# Substitutions in a minibinder against a Schleiferilactobacillus protein

The target was a pyridoxamine 5'-phosphate oxidase N-terminal domain-containing protein from Schleiferilactobacillus, possibly one domain of it.

Target sequence: MSKEEIDLNQESGGQAPVDTIGQAEQLLKEATVMQFSTIDKRGFPNIVALTPLKLERSLKQVLFYTDRDTTTVHNIVESSKVSIYCFNERHHCSVGLQGYAGLVSRSEIQKSYVNDLTKYQKSLNYKHPVFLRFTTIFVKVRYQDNVTFQKLLN

Starting 64-residue minibinder: SEEEKAALRARIAELAAQVEEKYEGEDDEEVTSVLIAALVAEENADTEVADLKETIAQLESLLQ

This is the structural model for those sequences.
Amino acid sequence: MSKEEIDLNQESGGQAPVDTIGQAEQLLKEATVMQFSTIDKRGFPNIVALTPLKLERSLKQVLFYTDRDTTTVHNIVESSKVSIYCFNERHHCSVGLQGYAGLVSRSEIQKSYVNDLTKYQKSLNYKHPVFLRFTTIFVKVRYQDNVTFQKLLN
Amino acid sequence: SEEEKAALRARIAELAAQVEEKYEGEDDEEVTSVLIAALVAEENADTEVADLKETIAQLESLLQ
């Protein structure tokens, strides 16, 4: 071995494990918009950008605010299967979530949900506003060169 | 006017309380949507008079 090869071996110590799940949690926590994919009546994906609530947000669930009369809500009523995608190019991190979405029932609606809306969301003046709850089944995280796939237990 | 908006919001709060009582224990999607609209109208200072009146009409429709 050359002296240079010995020196390179000495430089490799002390490496910490990559925390892909923690990076995904941070990406979801900081996201101001998420790509929200539903199945339309023809079986094609329909993708929109929705602003998530900060309240109750985690890898396990995300709340959204929209109008009942949108294509997104019509699609969810027919098939509750949904995919969510977030990407942060600067951190080289992406999170894909697969699961189910549904309308939040009246008994679960809290004033804190409305208080968590941005000023922009409040200004939309939806004619038939609803909250959606997305519940995660599968998580796929890509962080730099690492990929993690995990099924969350219900 | 700001005085008109304040009166309309007070009316919305009054009607929303009546709807909450009338539909107590029910999980009706239309009722839920109207009550969310009422909450947003109360919290958004920039809501137009026309939108406040529409919210009132929706609440009154549930109380008829």

All structures and binding outcomes described here were computed, not measured.

The site combined a largely hydrophobic patch (target Ile109, Val114, Pro129, Val130 and Phe131) with basic residues, including Arg68, Arg106, Lys111, Lys119, Lys122 and Lys127. The binder's second helix lay across the patch, its first helix and the following loop met Arg106, and its third helix reached Asn125 and Lys127. Each round made substitutions in the binder, starting from the best design so far, called the incumbent.

## Round 1: Glu20 to Gln, Asp27 to Tyr, Ala37 to Gln, Leu39 to Asp

This variant was predicted to lose much affinity, and could not be placed reliably on the target. Glu20 had formed a salt bridge with target Arg106, and Asp27 had hydrogen-bonded to that residue's backbone. In helix 2, Ala37 and Leu39 had rested against target Pro129 and Val114, nonpolar partners that may have suited Gln and Asp poorly. The starting design remained the incumbent.

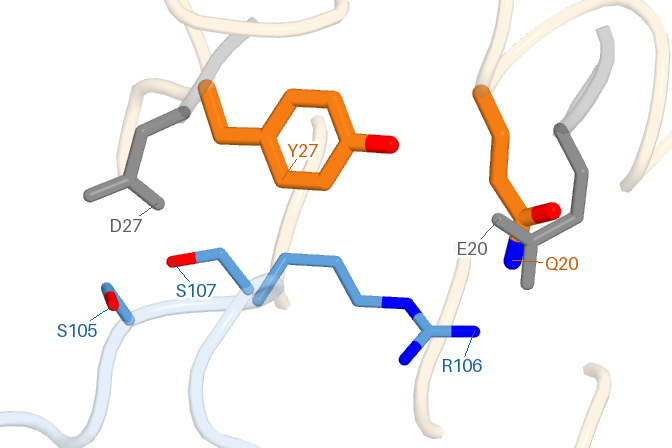
Asp27 to Tyr and Glu20 to Gln near target Ser105, Arg106 and Ser107, with old side chains gray, new ones orange and target residues blue. In every panel, a dashed line is a polar contact in that particular model; the discussion ignores those that don't recur across predictions.

## Round 2: Leu35 to Glu

The variant's modelled grip was tighter than before. In helix 2, Leu35 had only packed against target Arg106, whereas Glu35 formed a salt bridge with it. Binder Val31 also came against this arginine, while Glu20 lost its bridge. The new charge pairing probably outweighed that loss, and the variant became the incumbent.

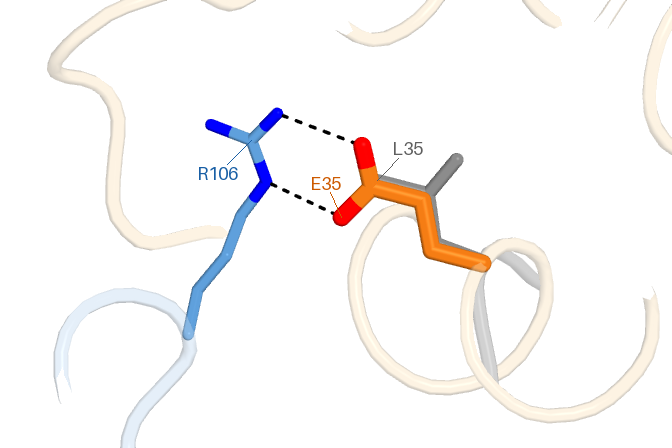
Leu35 to Glu beside target Arg106.

## Round 3: Glu30 to Tyr, Ile36 to Met, Gln58 to Tyr

Together, these substitutions severely compromised predicted affinity and left the binding mode uncertain. Glu30 had only grazed target Arg68, but Ile36 had nestled among target Ile109, Pro129, Val130 and Phe131, where flexible methionine may have fitted less well. Gln58, in helix 3, had hydrogen-bonded to the backbone of target Lys127. The incumbent stood.

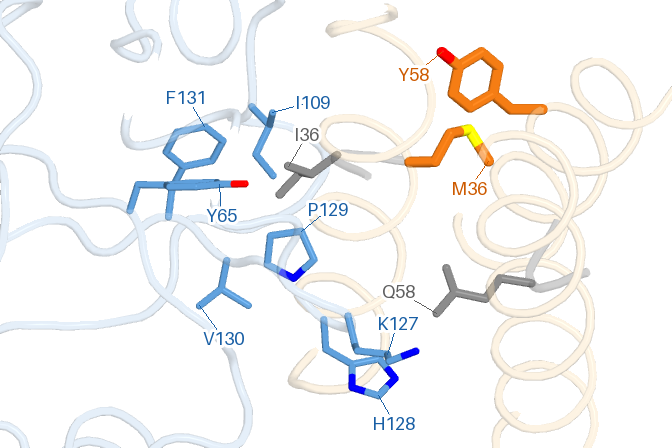
Ile36 to Met and Gln58 to Tyr, with target Ile109, Lys127, Pro129 and Phe131.

## Round 4: Asn44 to Asp

This variant was expected to keep roughly the incumbent's affinity. In the loop after helix 2, Asp44 still lay against target Lys122, but exchanged a hydrogen bond to its backbone for a salt bridge with target Lys119. The trade appeared even, and it was not adopted.

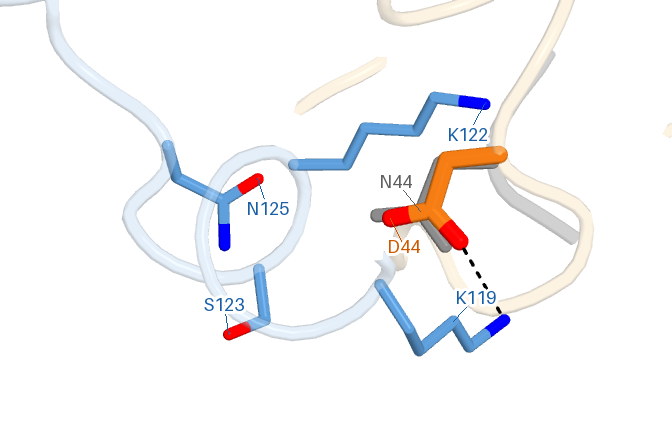
Asn44 to Asp near target Lys119 and Lys122.

## Round 5: Glu24 to Lys, Asp51 to Asn

The computed grip was tighter, and both substitutions were kept. Loop position 24 only skimmed target Arg106 with either charge. In helix 3, Asn51 gave up the aspartate's salt bridge with target Lys127 and settled against Asn125. Elsewhere, binder Val40 regained contact with target Val114 and binder Glu43 paired with target Lys111, so the benefit may have been indirect.

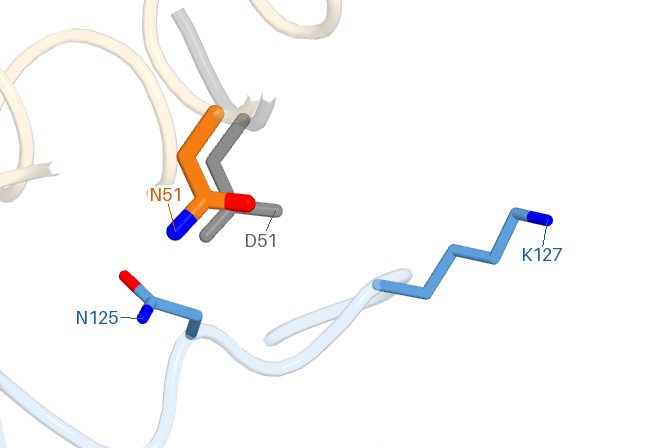
Asp51 to Asn near target Asn125 and Lys127.

## Round 6: Ala16 to Tyr, Glu42 to Leu, Glu43 to Ser

Introduced together, these improved predicted affinity and were carried forward. Positions 16 and 42 made no lasting target contact before or after. In helix 2, Glu43 had paired with target Lys111 and touched Val114; Ser43 instead hydrogen-bonded to target Lys122. The smaller residue perhaps let the helix settle, since binder Leu39 now reached target Lys111 and binder Ser33 packed against target Pro129.

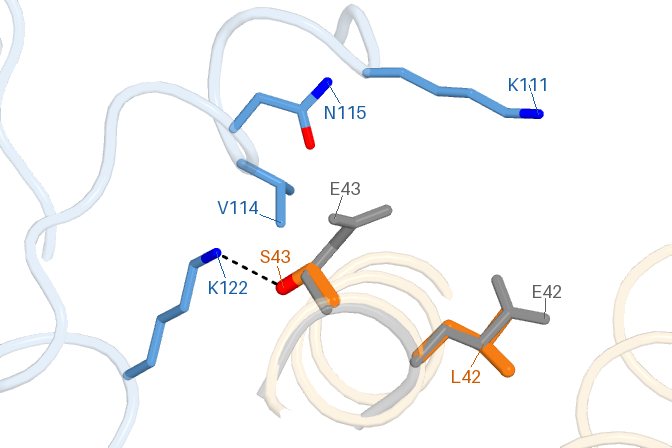
Glu43 to Ser and Glu42 to Leu, with target Lys111, Val114 and Lys122.

## Round 7: Glu26 to Met, Glu29 to Leu, Asn44 to Asp, Thr55 to Val

This variant was predicted to gain affinity and became the incumbent. Leu29, early in helix 2, packed against target Arg68 and Leu103, which glutamate had only brushed. Asp44 formed a salt bridge with target Lys119, and binder Asp46 also moved against that lysine, while binder Val40 reached target Tyr65. Met26 preserved a main-chain hydrogen bond to target Arg106, and position 55 stayed clear of the target. Asp44 alone had made little difference earlier, so the gain probably involved its companions or the changed background.

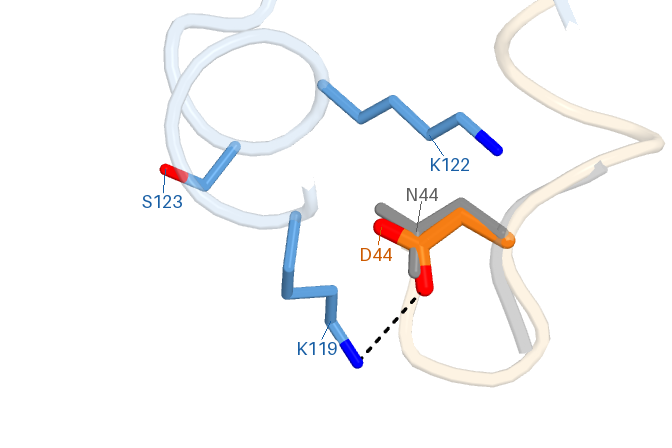
Asn44 to Asp with target Lys119, Lys122 and Ser123.

## Round 8: Tyr23 to Leu, Ser33 to Asp, Asp44 to Asn, Glu54 to Ile

The modelled grip was far looser, and the variant was discarded. Asp33, in helix 2, gained a salt bridge with target Arg68 and a hydrogen bond to His128, but lost serine's bond to the Pro129 backbone. Asn44 and Ile54 gave up salt bridges with target Lys119 and Lys127. Binder positions 23, 26 and 27 all lost their hydrogen bonds to target Arg106, although Leu23 still touched it. New bridges from binder Glu20 and Asp28 to that arginine apparently could not compensate.

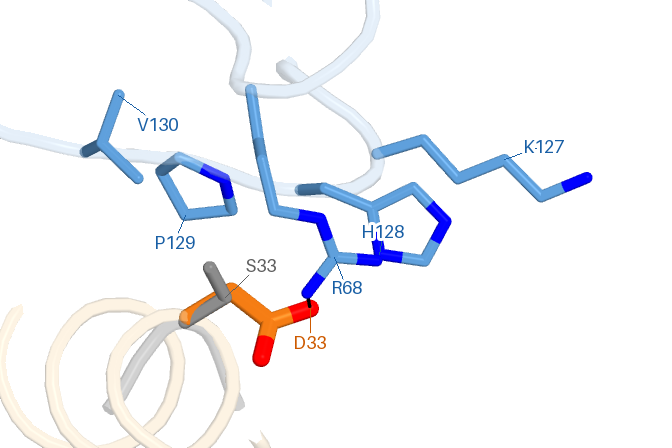
Ser33 to Asp near target Arg68, His128 and Pro129.

## Round 9: Asp44 to Asn, Asp46 to Ser

This pair severely compromised computed affinity and was rejected. Both loop aspartates had formed salt bridges with target Lys119, whereas Asn44 only grazed Lys122 and Ser46 held no steady contact. Binder Asn51 and Gln58 also lost their hydrogen bonds to the target, suggesting that the acidic loop had helped position helix 3.

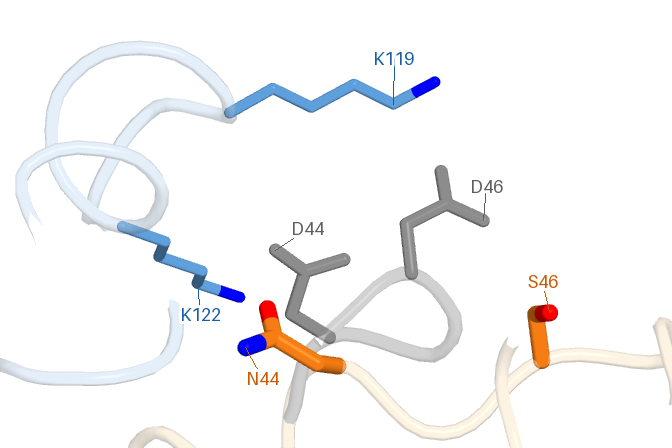
Asp44 to Asn and Asp46 to Ser near target Lys119 and Lys122.

## Round 10: Glu30 to Lys, Ile36 to Val, Asp46 to Gln, Gln58 to Asn

This variant was expected to lose much affinity, and no dependable complex emerged. Valine offered the hydrophobic patch one carbon fewer, Gln46 lacked the charge to pair with target Lys119, and Lys30 risked repelling target Arg68. The shorter Asn58 may have fallen short of the target's Lys127 backbone. None was retained.

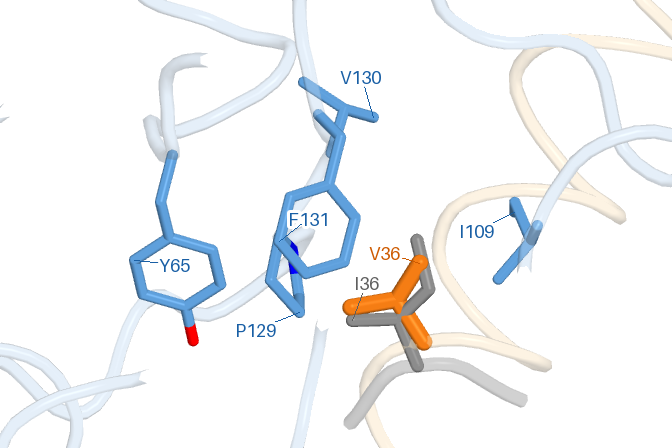
Ile36 to Val among target Tyr65, Ile109, Pro129, Val130 and Phe131.

## Round 11: Gly25 to Ala, Asp27 to Asn, Ile36 to Leu, Asp46 to Thr

The predicted grip was much looser, with the binder's position unresolved. Gly25 had scarcely met target Arg106, though alanine could have stiffened its loop. Asn27 and Thr46 removed charges near target Arg106 and Lys119. Leu36 matched isoleucine's size but branched differently, possibly spoiling the fit. The incumbent was unchanged.

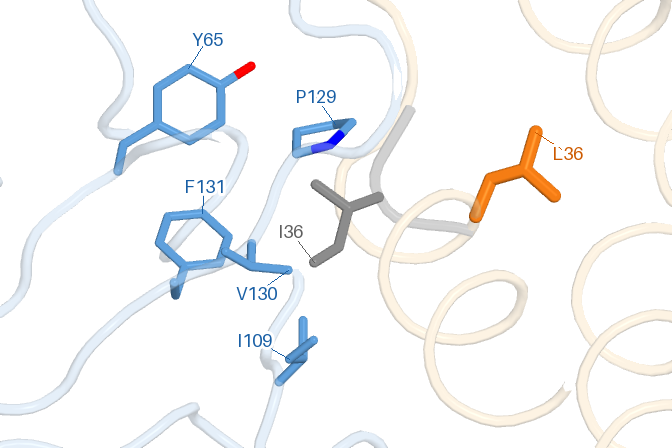
Ile36 to Leu among target Ile109, Pro129, Val130 and Phe131.

## Round 12: Glu20 to Gln, Ile36 to Gly, Leu39 to Trp, Asn51 to Thr

These substitutions greatly compromised modelled affinity, gave no trustworthy pose and were dropped. Gly36 removed the side chain that filled the patch and could have weakened helix 2, while bulky Trp39 may have crowded target Lys111 and Val114. Asn51 had hydrogen-bonded to target Asn125, whereas Glu20 had by now been marginal to the interface.

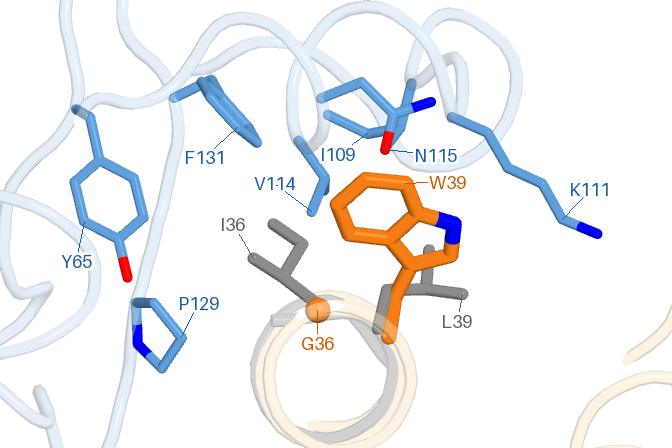
Leu39 to Trp and Ile36 to Gly, laid onto the incumbent's pose, near target Ile109, Lys111, Val114 and Phe131.

## Round 13: Lys24 to Phe, Leu29 to Phe

This variant was predicted to lose affinity and was set aside. Position 24 remained peripheral. Phe29 kept leucine's contact with target Leu103 but not with Arg68, and binder Val40 left target Tyr65. The rigid ring may have fitted this edge of the site less closely.

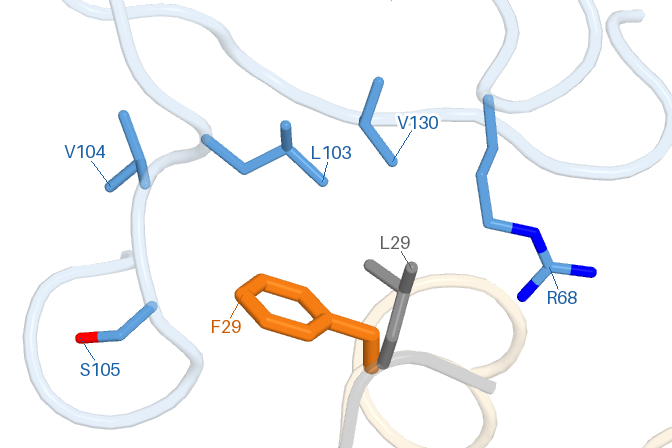
Leu29 to Phe near target Arg68 and Leu103.

## Round 14: Asp27 to Leu

The computed grip was far looser, so Asp27 stayed. Leucine's side chain could not replace the hydrogen bond to the backbone of target Arg106, and only brushed Arg106 and Ser107. Farther away, binder Val40 lost contact with target Tyr65 and Val114, and binder Asp44 no longer packed against target Lys119. This single substitution suggested that Asp27 anchored the alignment of helix 2.

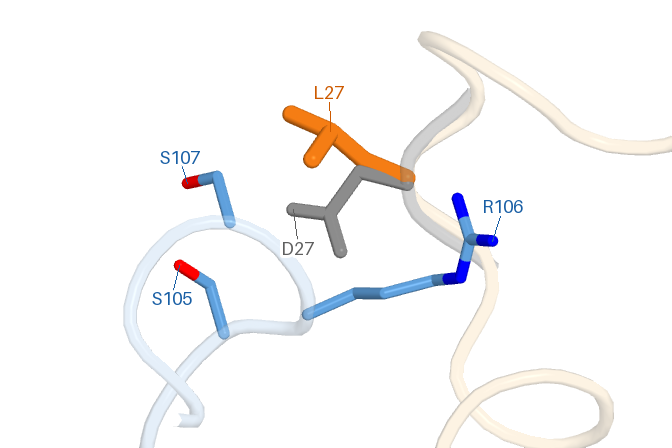
Asp27 to Leu near target Ser105, Arg106 and Ser107.

## Round 15: Tyr23 to Glu, Ser43 to Gln

This pair sharply compromised predicted affinity and left the pose in doubt. Tyr23, in helix 1, had bonded to target Arg106 through its main chain, so that contact did not explain a side-chain preference. Gln43 may have been too long to reproduce serine's hydrogen bond with target Lys122. Neither was kept.

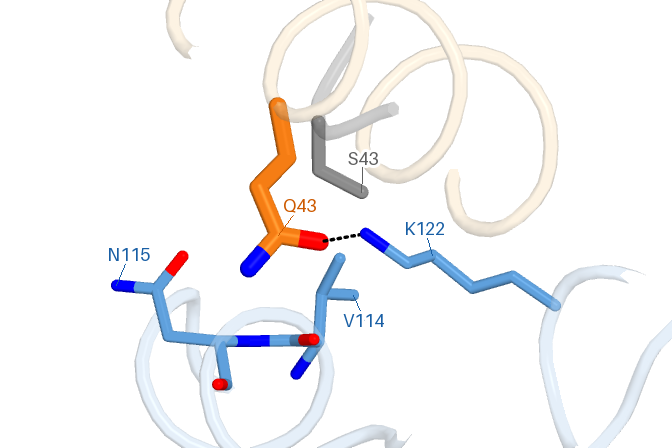
Ser43 to Gln near target Val114, Asn115 and Lys122.

## Round 16: Lys24 to Ala, Val40 to Ile, Asp44 to Met

This variant was expected to lose affinity, and the incumbent stood. Ile40 added target Leu117 to valine's contacts with Tyr65, Val114 and Lys122, while Ala24 stayed peripheral. Met44 touched target Lys122 but lost the bridge to Lys119, and binder Gln58 lost its hydrogen bond to target Lys127. The extra packing apparently did not repay the polar losses.

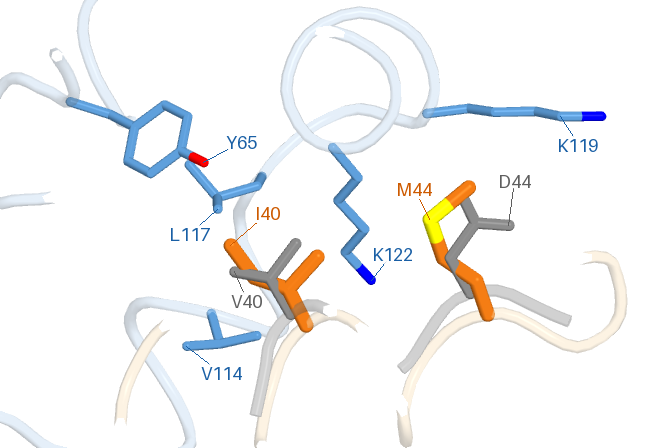
Val40 to Ile and Asp44 to Met, with target Val114, Leu117, Lys119 and Lys122.

## Round 17: Tyr23 to Arg, Ala37 to Val, Ser43 to Lys, Gln58 to Met

The modelled grip was much looser, with no credible placement, and the variant was rejected. Arg23 and Lys43 put positive charges near target Arg106 and Lys122, inviting repulsion. Val37 added bulk where alanine had met target Pro129, and Met58 lacked the amide for bonding to the target's Lys127 backbone.

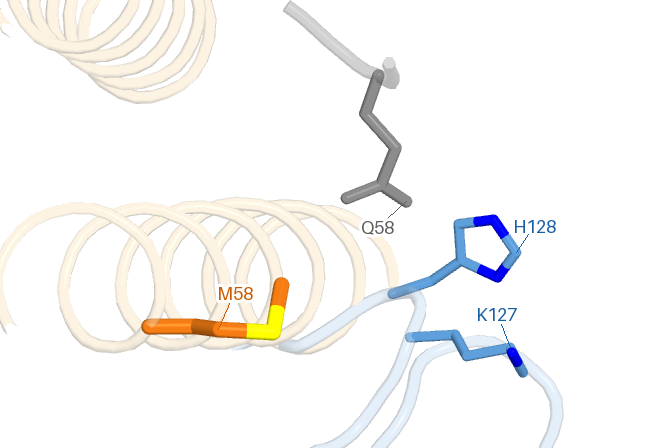
Gln58 to Met, laid onto the incumbent's pose, near target Lys127 and His128.

## Round 18: Thr32 to Val, Asp44 to Asn

These substitutions severely compromised computed affinity, yielded no reliable complex and were not adopted. Thr32, in helix 2, had lain against target Arg106, and valine kept its shape without its hydroxyl. Asn44 again removed a charge facing target Lys119. Either could have been responsible.

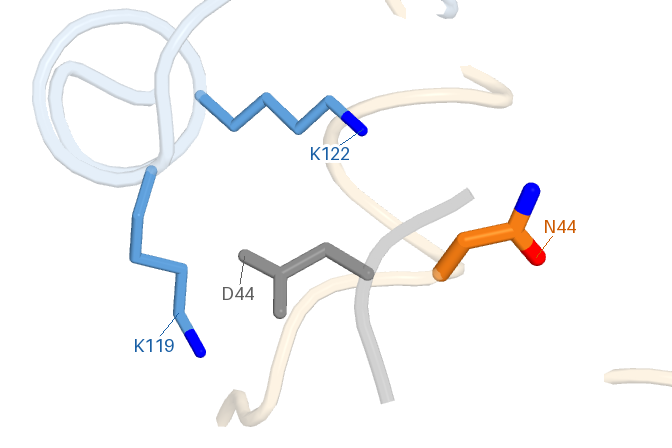
Asp44 to Asn, laid onto the incumbent's pose, near target Lys119 and Lys122.

## The resulting design

The round 7 variant was the best overall, combining the substitutions of rounds 2, 5, 6 and 7. It was predicted to bind far better than the starting design, with a confidently modelled interface.

Final sequence: SEEEKAALRARIAELYAQVEEKYKGMDDLEVTSVEIAALVALSDADTEVANLKEVIAQLESLLQ

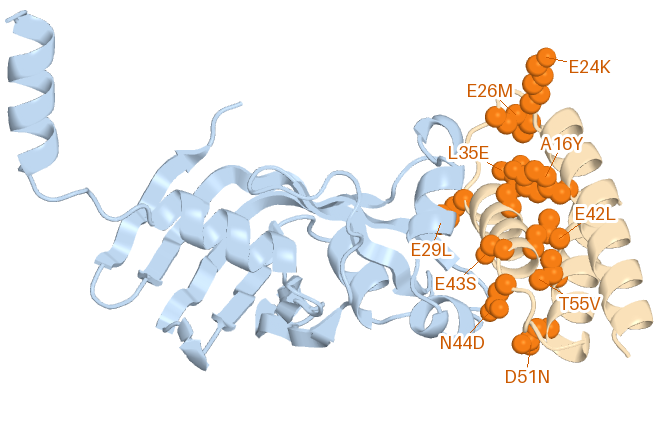
The final complex, with the target pale blue, the binder pale orange and side chains that differ from the start as orange spheres.

## What the target wants from a binder

The predictions favored a helix with closely fitting nonpolar side chains: Ile36 in the hydrophobic patch, flanked by Ala37, Leu39 and Val40, with Leu29 against target Arg68 and Leu103. Every variant that replaced Ile36 fared far worse, although each carried other substitutions.

Around this core, they favored acids at particular positions. Single substitutions supported Glu35 for the side chain of target Arg106 and Asp27 for its backbone. Evidence from combined substitutions pointed to Asp44 and Asp46 facing target Lys119, and to small, polar Ser43 at target Lys122. Binder Ser33, Asn51, Glu54 and Gln58 supplied polar contacts along the target from Asn125 to Pro129.

The predictions argued against losing Asp27, neutralizing the acidic loop, reshaping position 36, or adding bulk at positions 29, 37, 39 and 43. New salt bridges or extra packing did not rescue variants that gave up established polar contacts.